Shaping an antibody Fv against a Bacillus helix-turn-helix regulator

An asparagine, set in a helix just ahead of two tyrosines, marked this site on a Bacillus helix-turn-helix transcriptional regulator. All structures and binding effects described here were computed rather than measured, and may be mistaken.

Target sequence: MEEKSTSRLEDERRKKGLKLKDVAKDLGIVPQLLNAIEKNRRSVSSQLALKIANYYSKPVEYFFMATRFETRSSKNE

Starting Fv: VH: QVQLVQSGAEVRKPGASVTVSCKTSGYTFTTHNIVWVRQAPGQGLEWMGVINPEYGRKYFAQKFKGRVTLTRDTSTSTVFMELSSLRSDDTAIYYCARLYQLALSGSPEESGSFWGQGTLVTVSS VL: DIVMTQSPLSLPVTPGEAASISCRSSQSLLLNDGINLLDWYLQKPGQSPQLLIYLASNRYTGVPHRFSGSGSGTEFTLKISRVEAEDVGVYYCMQRFDLYTFGQGTKVEIK

Antibody residues carry HC (heavy chain) or LC (light chain) and are numbered sequentially along each chain; unmarked residues are the target's. Each variant was built from and compared with the reference, the best design so far.

The first variant combined HC p.Leu102Ala and p.Gly106Asn in CDR-H3 with LC p.Asp33Asn in CDR-L1, and was expected to be a stronger binder. The starting Fv could not be placed reliably on the target. Now HC Ala102 grazed Leu50, Val60 and Glu61, LC Asn33 hydrogen-bonded to Arg72, and HC Asn106 had no consistent partner. The smaller alanine may have eased the loop's approach, although no edit was tested alone. This became the reference.

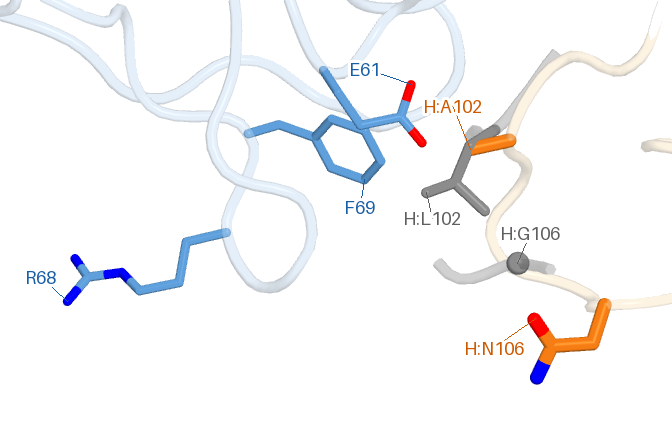
HC p.Leu102Ala and p.Gly106Asn with Glu61, Arg68 and Phe69, showing old side chains in gray, new ones in orange and target residues in blue. The close-ups each come from a single predicted structure, whose polar contacts are dashed; the text goes by what most predictions agree on, which may be fewer bonds.

LC p.Asn33Val with LC p.Leu55Trp, in CDR-L2, gave what was expected to be a weaker binder. Valine, lacking a polar side chain, exchanged the Arg72 bond for contact with Met65, while tryptophan added a hydrogen bond to leucine's neighbor, Glu61. The Fv shifted, and HC Gln101 lost its bond to the Val60 backbone. The reference stood.

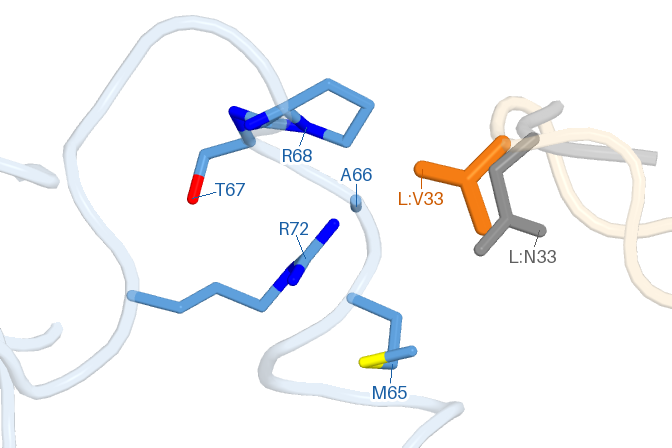
LC p.Asn33Val with the target stretch Met65 to Arg68, and Arg72.

With LC p.Asn33Arg and p.Leu55Phe, predicted binding was essentially unchanged. Arginine also left Arg72 for Met65, and phenylalanine stayed against Glu61. HC Ala103 gained contact with Val60, while HC Gln101 lost its hold on Lys58, Pro59 and Val60. The bonds lost in the previous variant therefore could not alone explain its decline. Neither edit was kept.

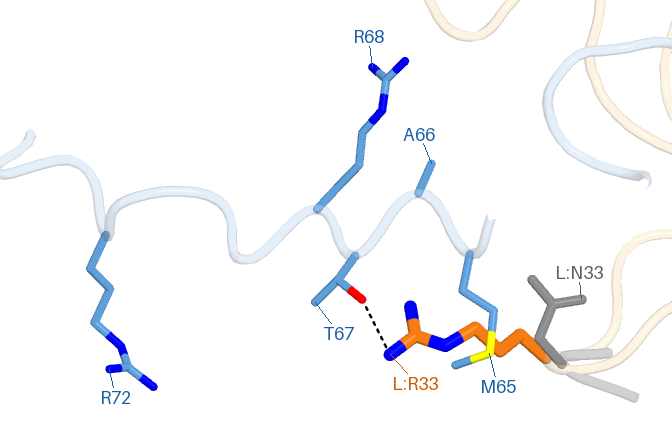
LC p.Asn33Arg with Met65, Ala66, Thr67, Arg68 and Arg72.

HC p.Glu54Asp in CDR-H2, LC p.Leu37Tyr in CDR-L1 and LC p.Asp98Tyr in CDR-L3 produced a variant expected to be a much weaker binder, with no dependable placement. HC Glu54 had formed a salt bridge with Lys51, LC Leu37 had rested against Pro59 and Tyr62, and LC Asp98 had paired with Lys15 and Lys58. A shorter acid may have fallen short, or the bulky rings may have crowded the interface. The edits were discarded.

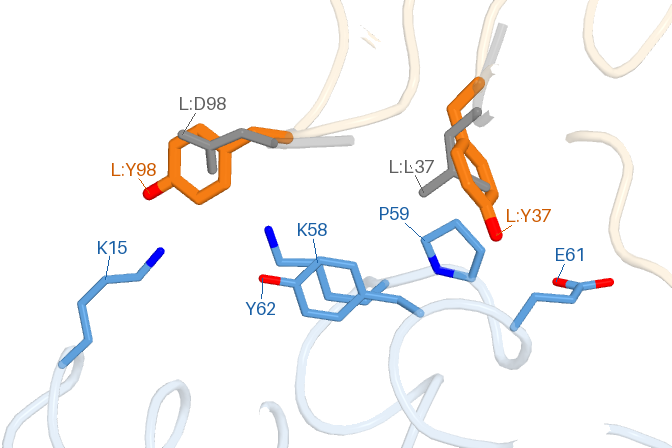
LC p.Leu37Tyr and p.Asp98Tyr with Lys15, Lys58, Pro59, Glu61 and Tyr62.

The CDR-H2 pair HC p.Asn52His and p.Arg57Tyr was expected to make a weaker binder. Asparagine had bonded to the Asn54 backbone, and arginine had lain against Leu18 and Tyr55. The Fv now bound in a different arrangement, with histidine bonding to Arg14 and tyrosine to Glu10 and Lys39. These bonds apparently did not repay the loss of the original fit, and the reference remained.

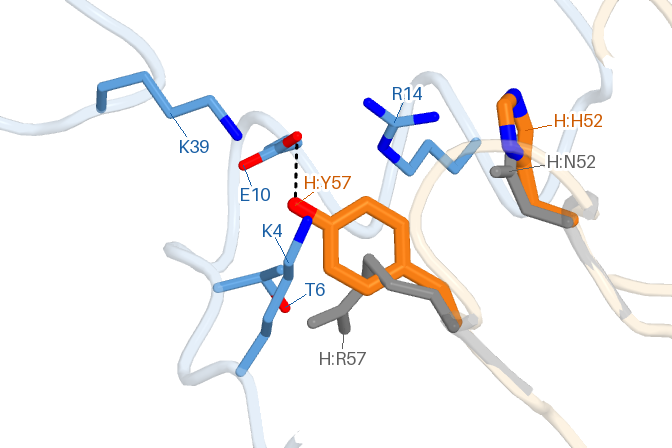
HC p.Arg57Tyr and p.Asn52His with Lys4, Thr6, Glu10, Arg14 and Lys39, the old binder overlaid on the new pose.

After HC p.Thr31Asp in CDR-H1 and p.Val50Thr in CDR-H2, the Fv was expected to be a stronger binder. HC Asp31 kept threonine's bond to Asn54, which came from the antibody backbone and so needed no particular side chain. HC Thr50 touched Ser57 more lightly than valine had. LC Tyr100 replaced HC Asn33 in bonding to Ser57, and HC Tyr59 gained a bond to the Tyr55 backbone. Any benefit thus seemed indirect. Both edits entered the reference.

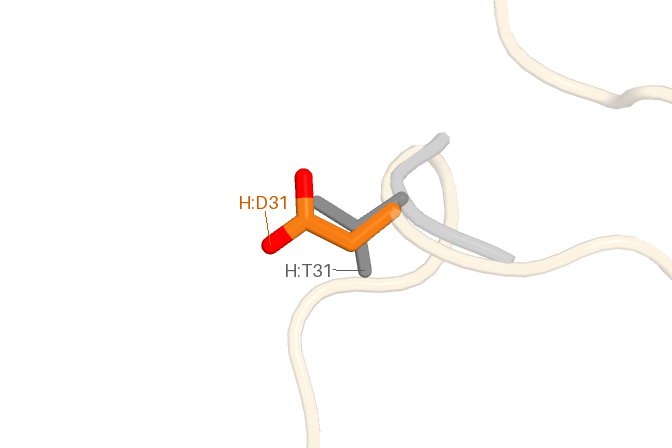
HC p.Thr31Asp, with no target residue near enough to be drawn.

A much weaker binder was expected from HC p.Asn33Asp in CDR-H1 together with HC p.Arg57Leu. Asparagine had donated a hydrogen bond to the Asn54 backbone, which a charged aspartate side chain cannot do, and arginine had leaned on Tyr55. The Fv settled differently, with aspartate just reaching Arg14 and leucine against Thr6 and Arg14. Neither edit was retained.

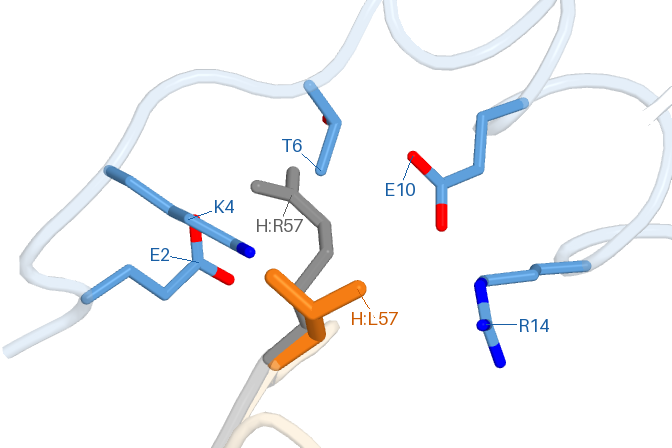
HC p.Arg57Leu with Glu2, Lys4, Thr6, Glu10 and Arg14, the old binder overlaid on the new pose.

HC p.Arg57His and p.Asn106Tyr were likewise expected to yield a much weaker binder, and were dropped. No reliable complex emerged. HC Asn106 had lacked a regular partner, whereas HC Arg57 had contacted Tyr55. Every replacement of this arginine had accompanied a changed or uncertain placement, suggesting that its long, charged side chain mattered, though it was never edited alone.

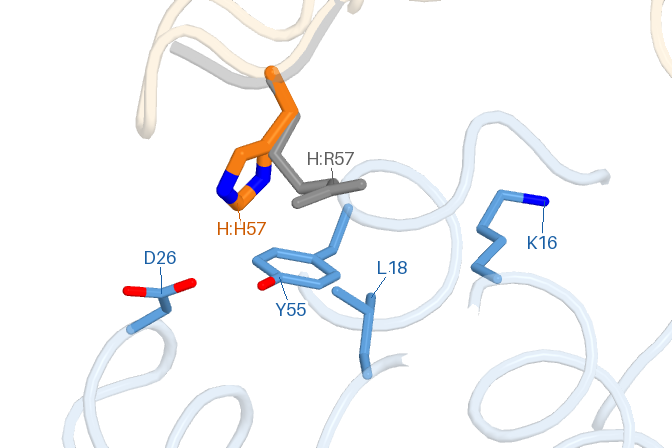
HC p.Arg57His with Lys16, Leu18, Asp26 and Tyr55, the variant overlaid on the earlier pose.

The variant carrying HC p.Asn52Gln, HC p.Ala102Val and the framework edit LC p.Tyr54Gln was expected to be a far weaker binder. The longer HC Gln52 lay against Tyr55 instead of bonding to the Asn54 backbone. Valine pressed on Val60, which alanine had only brushed, and LC position 54 had no stable contact before or after. The Fv shifted and HC Gln101 lost its contacts from Lys58 to Val60, perhaps because the larger side chains displaced it. The reference was unchanged.

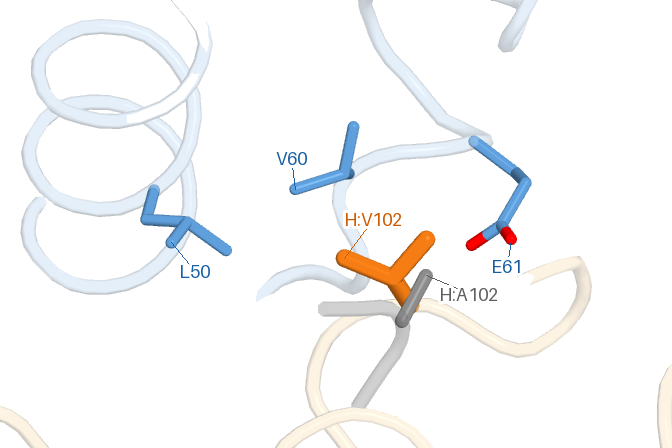
HC p.Ala102Val with Leu50, Val60 and Glu61.

For HC p.Gln101Glu and p.Ala102Pro, the expectation was a much weaker binder, with no trustworthy placement. Glutamine had nestled among Leu50, Pro59 and Val60, bonding to Asn54 and the backbones of Lys58 and Val60. Glutamate would put charge there and remove a hydrogen-bond donor, while proline could restrict the loop. Both were set aside.

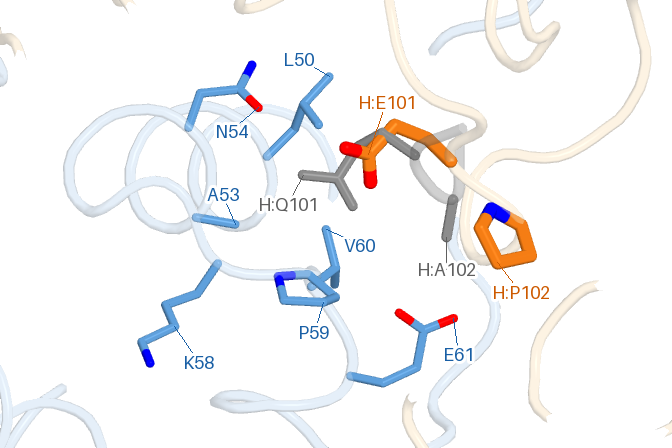
HC p.Gln101Glu and p.Ala102Pro with Leu50, Ala53, Asn54 and Lys58 to Glu61.

HC p.Tyr55Val and p.Tyr59Phe, both in CDR-H2, were expected to give a stronger binder. Valine kept contact with Asp26 and Tyr55 but not Leu27. Phenylalanine stayed against Tyr56 and Ser57 while giving up the hydroxyl's bond to the Tyr55 backbone. LC Asp98 also lost its salt bridge to Lys15. These losses did not explain the gain, although nonpolar side chains may have suited this aromatic patch. The variant became the reference.

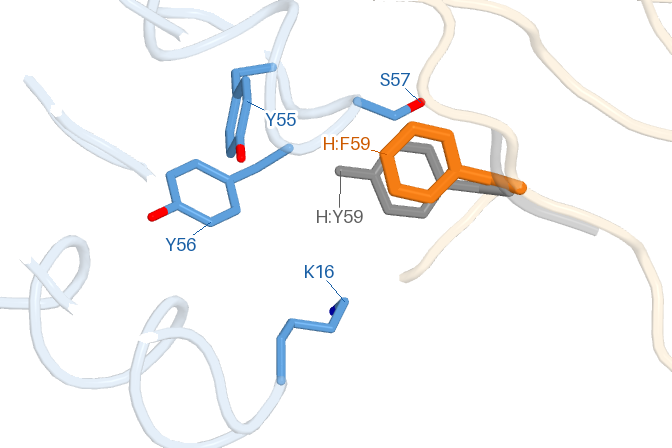
HC p.Tyr59Phe with Lys16, Tyr55, Tyr56 and Ser57.

Adding HC p.Thr50Leu and p.Val55Gln made what was expected to be a much weaker binder. Leucine met Ser57 more fully than threonine, and glutamine kept valine's contact with Tyr55 while bonding to the Asp26 backbone. LC Arg96 gained a salt bridge to Glu61, and LC Tyr100 lost its Ser57 bond. The contacts offered no clear reason for so large a decline. The edits were not kept.

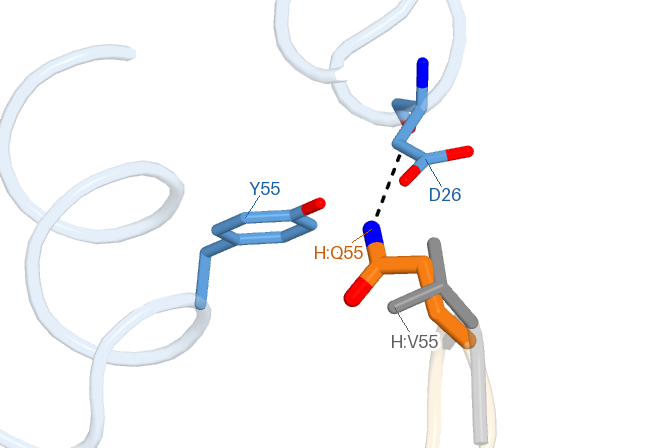
HC p.Val55Gln with Asp26 and Tyr55.

With LC p.Asp98Gln and p.Leu99Gly in CDR-L3, the Fv was expected to be a stronger binder. The salt bridge to Lys58 gave way to a glancing contact, LC position 99 had no persistent partner either way, and LC Tyr100 lost its Ser57 bond. Glycine may have relaxed the loop, but the contacts did not account for the improvement. This variant became the reference.

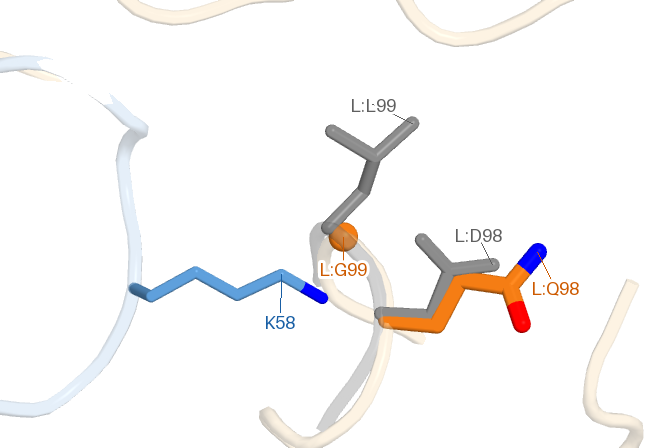
LC p.Asp98Gln and p.Leu99Gly with Lys58.

HC p.Ala102Gln with LC p.Leu31Arg, in CDR-L1, was expected to be a far weaker binder. Glutamine met Ala66 instead of alanine's neighbors Leu50, Val60 and Glu61. Leucine had rested against Glu61 and Tyr62; arginine bonded to their backbones but brought positive charge close to Arg8. Repulsion, extra bulk in CDR-H3, or both may have outweighed those bonds. The reference stood.

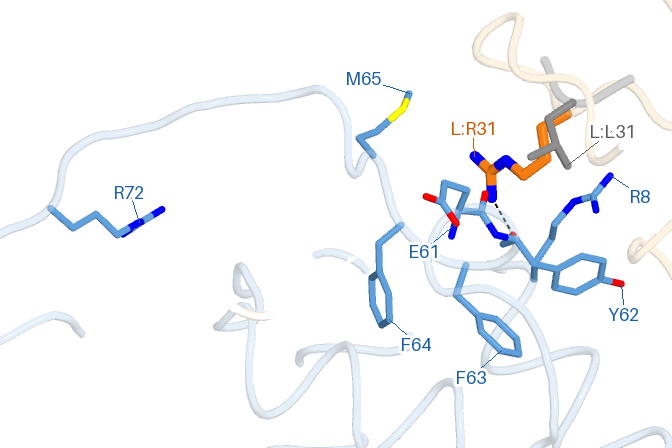
LC p.Leu31Arg with Arg8, Glu61 to Met65, and Arg72.

HC p.Asn33Asp, HC p.Gln101Arg and the reversion LC p.Gln98Asp were expected to give a much weaker binder, which could not be placed reliably. The heavy-chain edits replaced neutral amides that had bonded to Asn54 with charged groups. They seemed the likelier cause, since LC Asp98 had been tolerated earlier. None was carried forward.

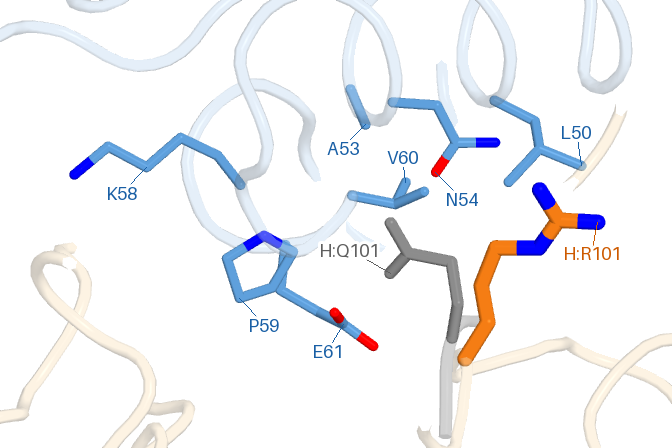
HC p.Gln101Arg with Leu50, Ala53, Asn54 and Lys58 to Glu61, the variant overlaid on the earlier pose.

The best design was therefore the reference completed by LC p.Asp98Gln and p.Leu99Gly. It also carried HC Asp31, Thr50, Val55, Phe59, Ala102 and Asn106, and LC Asn33. Its interface was modelled with confidence, and it was expected to be a far stronger binder than the starting Fv.

Final Fv: VH: QVQLVQSGAEVRKPGASVTVSCKTSGYTFTDHNIVWVRQAPGQGLEWMGTINPEVGRKFFAQKFKGRVTLTRDTSTSTVFMELSSLRSDDTAIYYCARLYQAALSNSPEESGSFWGQGTLVTVSS VL: DIVMTQSPLSLPVTPGEAASISCRSSQSLLLNNGINLLDWYLQKPGQSPQLLIYLASNRYTGVPHRFSGSGSGTEFTLKISRVEAEDVGVYYCMQRFQGYTFGQGTKVEIK

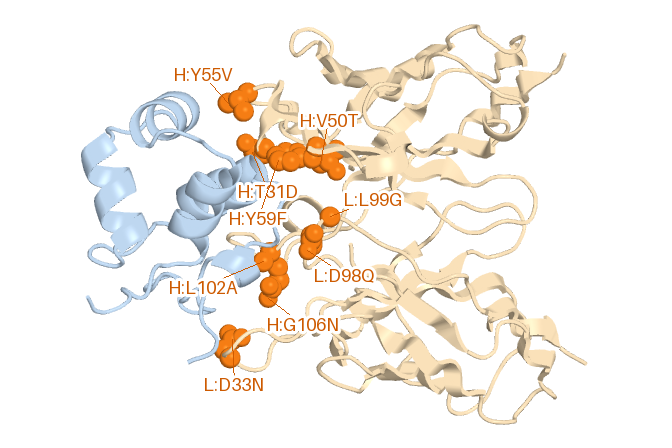
The final complex, with the target in pale blue, the binder in pale orange and side chains differing from the start as orange spheres.

The predictions favored neutral amides around Asn54: HC Asn33 and Asn52 bonding to its backbone, and HC Gln101 linking it to the backbones of Lys58 and Val60. HC Glu54 paired with Lys51, and HC Arg57 held Tyr55. Nonpolar HC Val55 and Phe59 covered Tyr55 to Ser57, while LC Leu31, Leu37 and Phe97 surrounded Tyr62. A small residue suited HC position 102, and a salt bridge to Lys58 was dispensable. Although edits were always tested in groups, the predictions argued against charge at HC positions 33 and 101, larger residues at HC positions 52 and 102, replacing HC Arg57, and placing positive charge beside Arg8.